Mutating a nanobody against a DjlA N-terminal domain-containing protein

The target was a co-chaperone DjlA N-terminal domain-containing protein from Bacteroidota.

Target sequence: MFLNLLKGEEKAAFLTLARRVISADSDIAQKEMTLLDSMKREMELEDELELKMAEGTIEQLCAVFSSSKSKVSALMELIGIGFVDGKFVHEEQEVIFEIARHMGISKEETTMYIDWARRVYVN

Starting nanobody, numbered sequentially along the chain: QVQLQESGGGLVQPGGSLRLSCAASGDTDSIIAEGWYRQSPGKQRELVATILPSGMLLHVYSVKGRFTISRENAKNAWYLQMNSLKPEDTGVYYCHAFLEGGRQSWGQGTQVTVSS

This is the structural model for those sequences.
Amino acid sequence: MFLNLLKGEEKAAFLTLARRVISADSDIAQKEMTLLDSMKREMELEDELELKMAEGTIEQLCAVFSSSKSKVSALMELIGIGFVDGKFVHEEQEVIFEIARHMGISKEETTMYIDWARRVYVN
Amino acid sequence: QVQLQESGGGLVQPGGSLRLSCAASGDTDSIIAEGWYRQSPGKQRELVATILPSGMLLHVYSVKGRFTISRENAKNAWYLQMNSLKPEDTGVYYCHAFLEGGRQSWGQGTQVTVSS
Repeated sequence: MFLNLLKGEEKAAFLTLARRVISADSDIAQKEMTLLDSMKREMELEDELELKMAEGTIEQLCAVFSSSKSKVSALMELIGIGFVDGKFVHEEQEVIFEIARHMGISKEETTMYIDWARRVYVN
Repeated sequence: QVQLQESGGGLVQPGGSLRLSCAASGDTDSIIAEGWYRQSPGKQRELVATILPSGMLLHVYSVKGRFTISRENAKNAWYLQMNSLKPEDTGVYYCHAFLEGGRQSWGQGTQVTVSS
């Protein structure tokens, strides 16, 4: 599982980025809330580290990921979270594009990942 | 660069089974997702199954319960076990890899024909 590959700071940053994607349209679905709680439990994340990351800008959170592979993997998982209720609304997409930019992933590449994820998650 | 080669296609009767194999070579560390697509006569190429970067397996509705994607990391290979085959499953099956940098790699395709 991707989450098992993350280190402590990366786990906290990923969860915080996931919260930013999910809360982009202000109307958080119950499925998305349940997913966040599940991820937090699996990560065994300390509250202090989570609180520290919650104050970070998207740029600061993205900087926690050190490799191209971890950045791409994180981005694809965040896109998948955006599709958790079968939708991926404009506001969530805007946050995804901002995250991708700070990870050095082009708009064209990010669009390919979104289009692929739509086919995978929505079918 | 990543090169993909399919094998295991063929002619089979309805209700039969086939197992497709995909062997990957080259810069296989760049692979972030593995998959199988198919192209039926007169239709566009479509996803059949994929292994997400998380390791989660996804199958499209029309094949769920009948087809199973799997991966063997030590051999840089992944597979599609196809059971309870129907005439509608007839088509050219392609293995697919999503690579770092947004690139994709495709196999040459293997024909699967389900006919009575």

All structures and binding effects here were predicted from modelled interfaces, not measured.

1. With the starting design as the baseline, E100L raised predicted affinity for the target. The starting nanobody had no reliable placement, whereas the new Leu100 in CDR3 rested against the target's Val72. Exchanging a charge for a hydrocarbon side chain probably suited that nonpolar spot. This candidate became the incumbent.

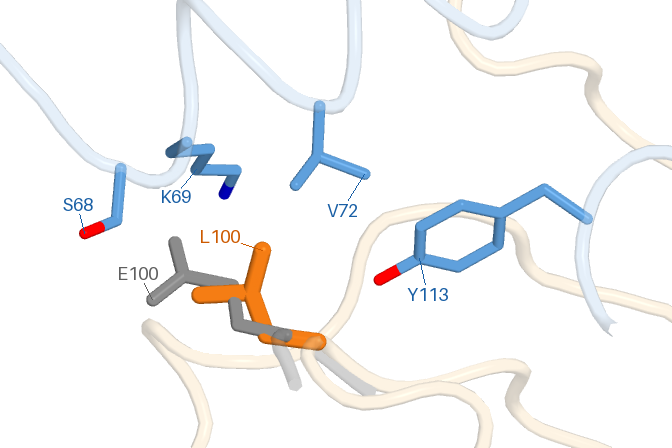
E100L near the target's Ser68, Lys69, Val72 and Tyr113, with the old side chain gray, the new one orange and target residues blue. Dashes in these pictures mark polar contacts in a single prediction; only those that persist from model to model count as bonds in the text.

2. When the binder carried P53K, its predicted affinity fell. Pro53 in CDR2 had touched the target's Met76, but with lysine the model could no longer place the nanobody with confidence. A positive charge may have been unwelcome here, and the mutation was dropped.

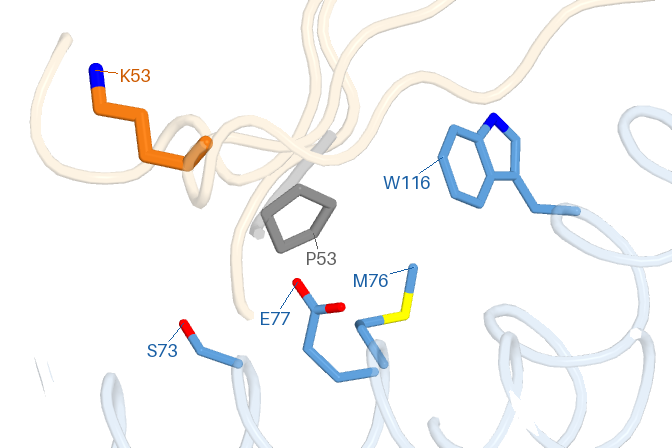
P53K with the target's Ser73, Met76, Glu77 and Trp116.

3. With S54Y present, the binder's modelled hold tightened greatly. Ser54 in CDR2 had hydrogen-bonded to the target's Phe2 and Glu77. Tyrosine kept the backbone bonds and added packing against the target's Leu6, Phe14, Ser73 and Ala74, apparently filling space that serine had left empty. The binder's Tyr37 and Thr50 also reached the target's Trp116. S54Y joined E100L in the incumbent.

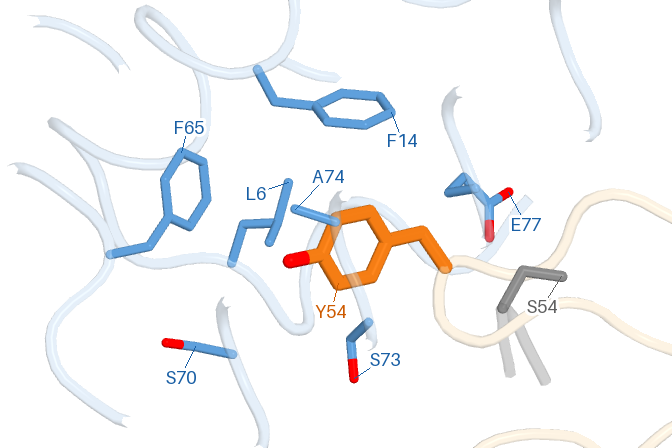
S54Y among the target's Leu6, Phe14, Ser73, Ala74 and Glu77.

4. For the Y54L candidate, expected binding was on par with the incumbent's. Leucine lost the backbone bond to the target's Phe2 and the contact with Ala74, but still met Leu6 and Phe14 and added Leu5. Hydrophobic bulk therefore seemed to matter more than the ring itself. Tyr54 stayed.

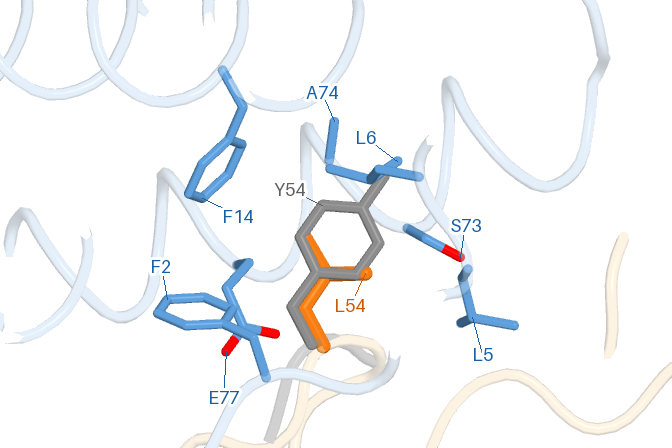
Y54L with the target's Phe2, Leu5, Leu6, Phe14 and Glu77.

5. With L58V, the target was predicted to be held about equally tightly. Leu58 in CDR2 had leaned on the target's Val120, and valine touched both Val120 and Tyr121. Elsewhere, the binder's Tyr37 lost its hydrogen bond to the target's Trp116, so gains and losses may have cancelled. The incumbent stood.

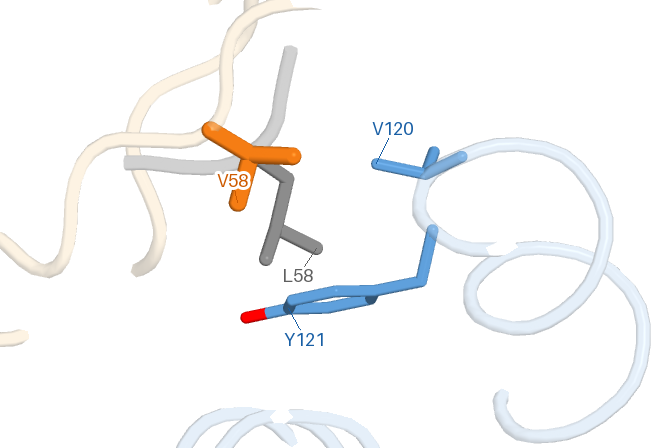
L58V beside the target's Val120 and Tyr121.

6. Relative to the incumbent, G55I sharply lowered predicted affinity. Gly55 in CDR2 had only grazed the target's Met1, Phe2 and Glu77. Isoleucine found no lasting partner, the nanobody shifted, and its Ile32 left the target's Val72. The loop probably needed glycine's small size or backbone freedom, so glycine was kept.

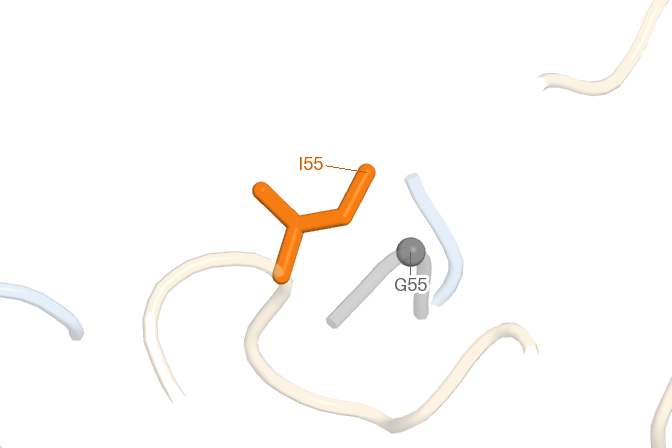
G55I, with the old binder laid onto the new pose and no target residue close enough to draw.

7. Once the binder carried F98T, its computed affinity fell. Phe98 in CDR3 had covered the target's Met76, Met112, Tyr113 and Trp116, while threonine merely brushed Met76 and Tyr113. A short, partly polar side chain seemed unable to cover this sulfur-containing and aromatic patch. The mutation was set aside.

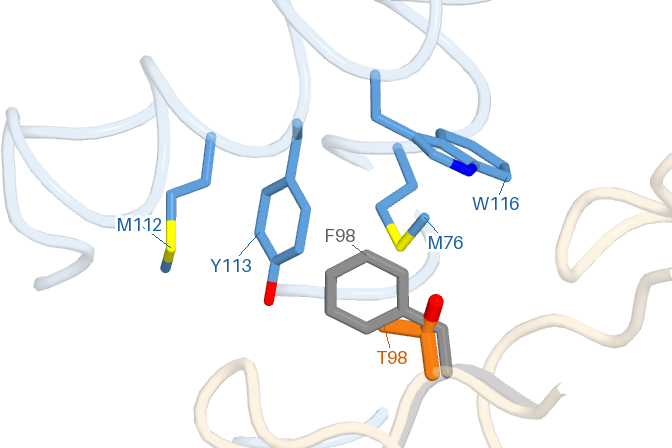
F98T facing the target's Met76, Met112, Tyr113 and Trp116.

8. With I32E in place, the modelled hold on the target loosened. Ile32 in CDR1 had nestled against the target's Lys69, Val72 and Met76. The candidate bound in a different orientation, with its glutamate close to the target's Glu109. Lost nonpolar contact and repulsion between negative charges may both have contributed. Ile32 remained.

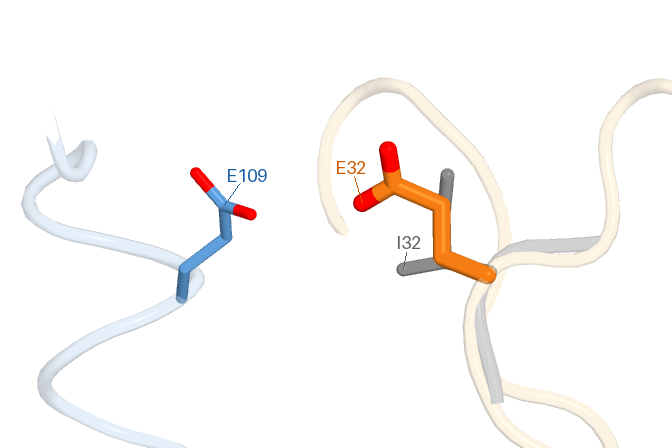
I32E near the target's Glu109, with the old binder laid onto the new pose.

9. For L58I, expected binding matched the incumbent's. Like valine, isoleucine added the target's Tyr121 to the existing Val120 contact, while the binder's Thr50 came away from the target's Trp116. The position appeared indifferent among these branched hydrophobic residues, and Leu58 stayed.

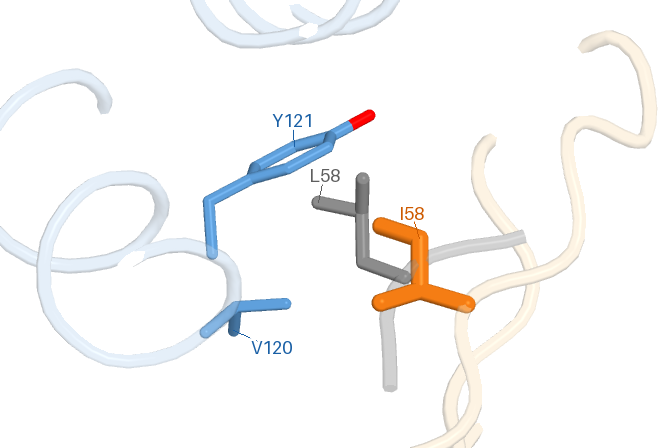
L58I beside the target's Val120 and Tyr121.

10. With Y54N, the target was predicted to be held more weakly. Asparagine hydrogen-bonded to the target's Glu77 and kept the backbone bond to Phe2, but gave up the packing on Leu6, Phe14, Ser73 and Ala74. The nanobody also shifted, pulling its Ile32 off the target. Polar bonding apparently could not replace hydrophobic filling, and the candidate was discarded.

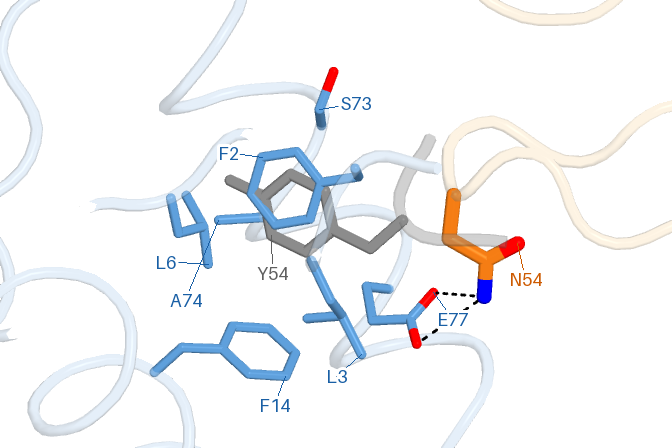
Y54N with the target's Phe2, Leu6, Phe14, Ala74 and Glu77.

11. Against the same baseline, Y54G greatly lowered predicted affinity. Glycine preserved the backbone bonds to the target's Phe2 and Glu77, yet all of tyrosine's packing vanished, and some of the binder's Ile32 contacts went too. This again suggested that the side chain was what made position 54 valuable. The incumbent was unchanged.

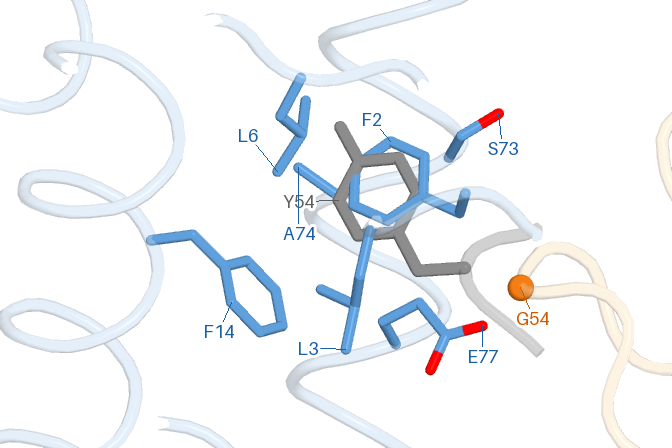
Y54G with the target's Phe2, Leu6, Phe14, Ser73 and Glu77.

12. When the binder carried F98D, its predicted affinity fell steeply. Phenylalanine's contacts with the target's Met76, Met112, Tyr113 and Trp116 gave way to a complex with no dependable arrangement. Burying a charge against this largely nonpolar surface would be costly, which may explain why aspartate fared worse than threonine. It was not kept.

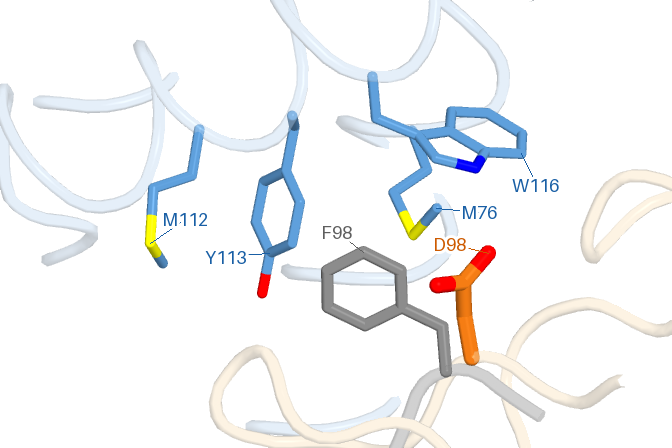
F98D with the target's Met76, Met112, Tyr113 and Trp116.

13. With L52Q present, the modelled hold stayed about the same. Leu52 in CDR2 had lain against the target's Glu77 and Trp116. Glutamine turned instead to the target's Tyr121, touching it and forming a hydrogen bond, which perhaps repaid the lost packing. The incumbent kept Leu52.

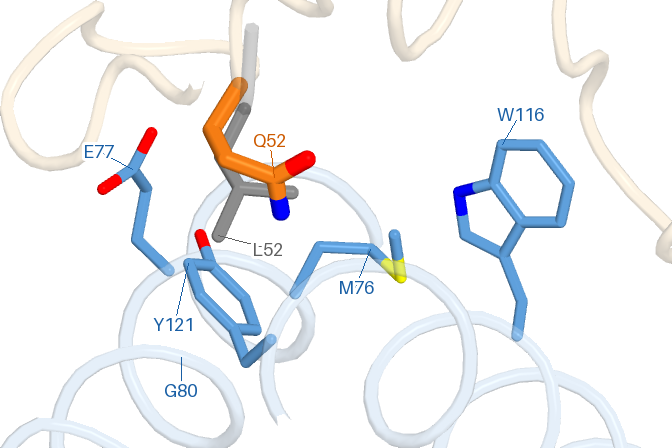
L52Q near the target's Met76, Glu77, Trp116 and Tyr121.

14. For L52N, expected binding was far weaker than the incumbent's. Asparagine hydrogen-bonded to the target's Glu77 but neither retained Trp116 nor reached Tyr121. The nanobody moved, and its Pro53 left the target's Met76. One carbon shorter than glutamine, asparagine may have lacked the reach to compensate for removing leucine. It was rejected.

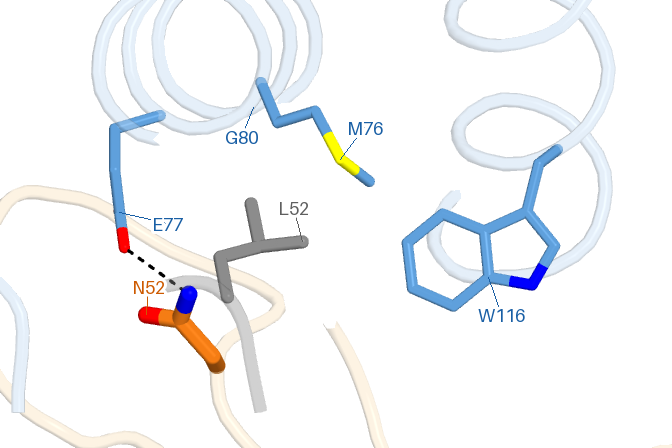
L52N near the target's Met76, Glu77, Gly80 and Trp116.

15. With P53L, the target was predicted to be held about as tightly as before. Proline had contacted the target's Ser73 and Met76, whereas leucine met Leu5, Lys69 and Ser73. The binder's Leu52 picked up the target's Met76, but its Ile32 lost both Met76 and Lys69. This looked like an even trade, and the incumbent stood.

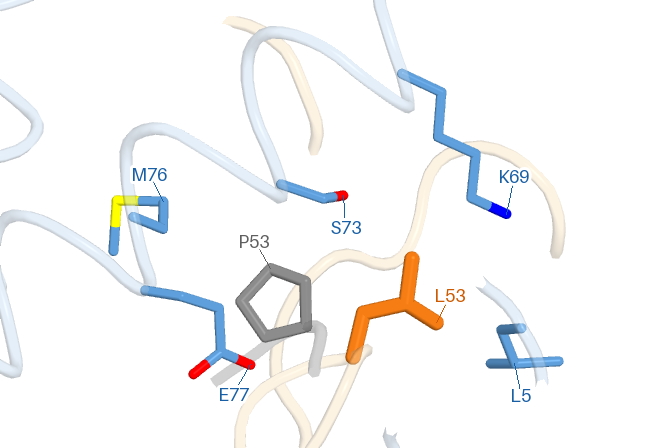
P53L with the target's Leu5, Lys69, Ser73 and Met76.

16. With the incumbent as the baseline, P53Y raised predicted affinity. Tyrosine also exchanged the target's Met76 for Leu5 and Lys69 while keeping Ser73, and the binder's Ile31 gained a backbone hydrogen bond to the target's Lys69. Tyrosine had the same partners as leucine, so these alone did not explain its advantage, though a broad ring may have covered them better. The nearby Lys69 also suggested that charge repulsion had hurt P53K. P53Y was carried forward.

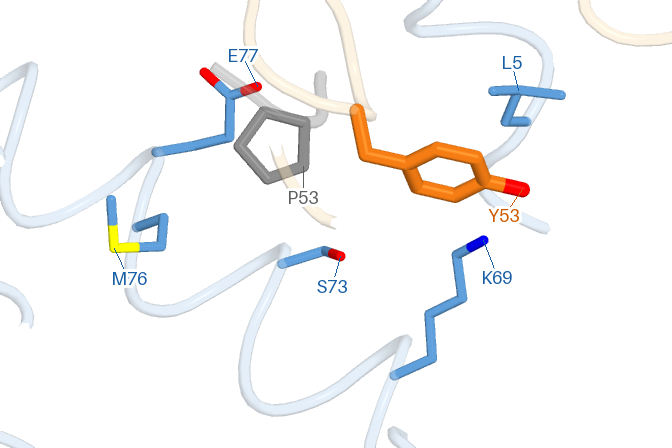
P53Y with the target's Leu5, Lys69, Ser73 and Met76.

17. When this new incumbent carried L52G, its computed affinity fell. Leu52 had by then bridged the target's Met76, Glu77 and Trp116, while glycine made only glancing contact with Glu77. The binder's His59 also lost a hydrogen bond to the backbone of the target's Val120. Position 52 seemed to need a side chain with some reach, so leucine stayed.

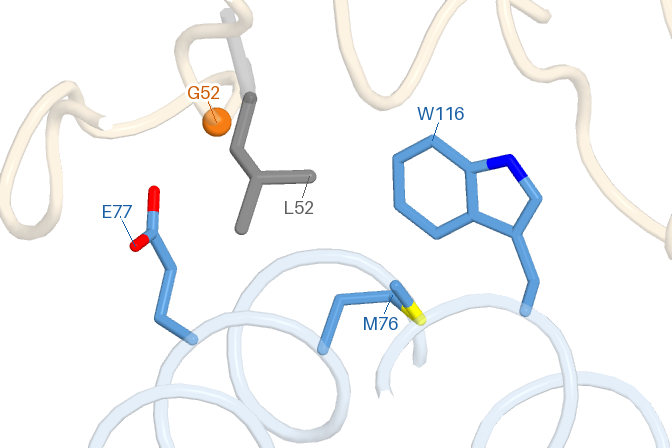
L52G with the target's Met76, Glu77 and Trp116.

18. With A33F present, the modelled hold loosened greatly. Ala33 in CDR1 had sat against the target's Trp116. Phenylalanine touched Met76 as well, but the nanobody shifted and its Leu52 lost both of those target residues. The ring probably crowded a space that was already well filled. Alanine was retained.

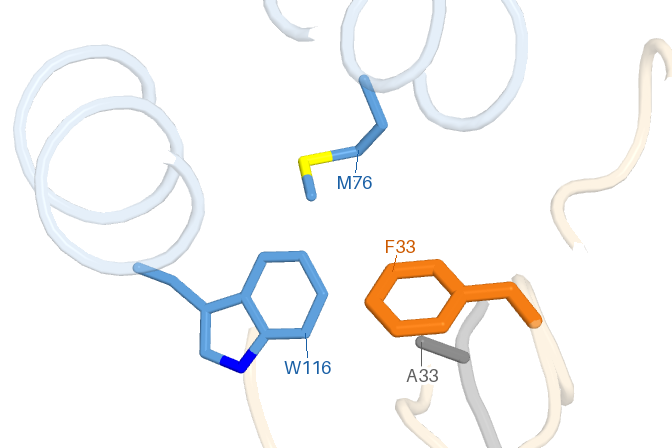
A33F beside the target's Met76 and Trp116.

19. For F98L, expected binding was stronger than the incumbent's. In that incumbent, Phe98 had touched the target's Tyr113 and Trp116, whereas leucine contacted Met76 and Trp116. The binder's Gly101 gained a backbone hydrogen bond to the target's Glu109, and its Met56 reached the target's Met43. Unlike threonine and aspartate, leucine kept the site hydrophobic and covered, and its smaller shape may have let CDR3 settle better. F98L was adopted.

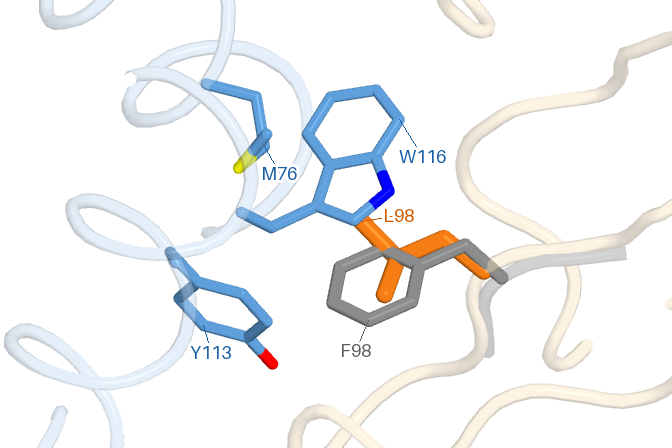
F98L with the target's Met76, Tyr113 and Trp116.

The best design overall combined E100L, S54Y, P53Y and F98L. It had a confidently modelled interface and was predicted to bind far better than the starting nanobody.

Final sequence: QVQLQESGGGLVQPGGSLRLSCAASGDTDSIIAEGWYRQSPGKQRELVATILYYGMLLHVYSVKGRFTISRENAKNAWYLQMNSLKPEDTGVYYCHALLLGGRQSWGQGTQVTVSS

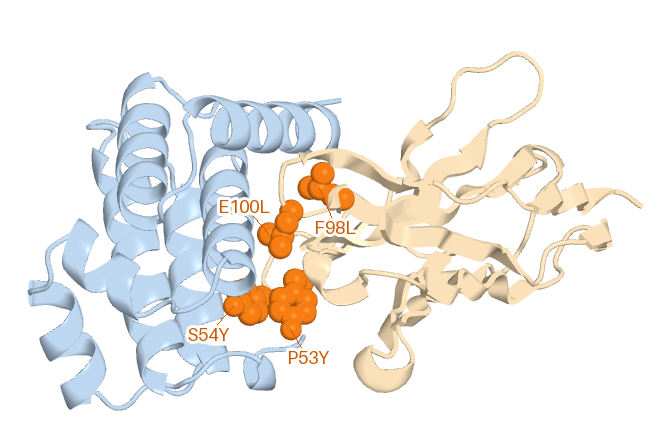
The whole final complex, with the target pale blue, the binder pale orange and side chains that differ from the start as orange spheres.

The predictions favored hydrophobic side chains fitted to a largely helical surface, with CDR2 carrying much of the interface. Binder position 54 needed bulk, from tyrosine or leucine, near the target's Leu6 and Phe14. Position 53 did best with tyrosine against the target's Leu5, Lys69 and Ser73, and position 52 took leucine or the longer polar glutamine. The binder's Met56 and Leu57, never mutated, added nonpolar contacts, and the backbone from Gly55 to Leu57 hydrogen-bonded to the target's Glu77. Position 58 accepted leucine, valine or isoleucine.

In the other loops, the predictions favored leucine at binder position 98 against the target's Met76 and Trp116, with Leu100 and Ile32 of the binder covering the target's Val72. They argued against the charges tried at binder positions 32, 53, 98 and 100, against short polar residues at 52, 54 and 98, and against glycine at 52 or 54. Bulk was not welcome everywhere, however: the binder's Ala33 and Gly55 were best left small.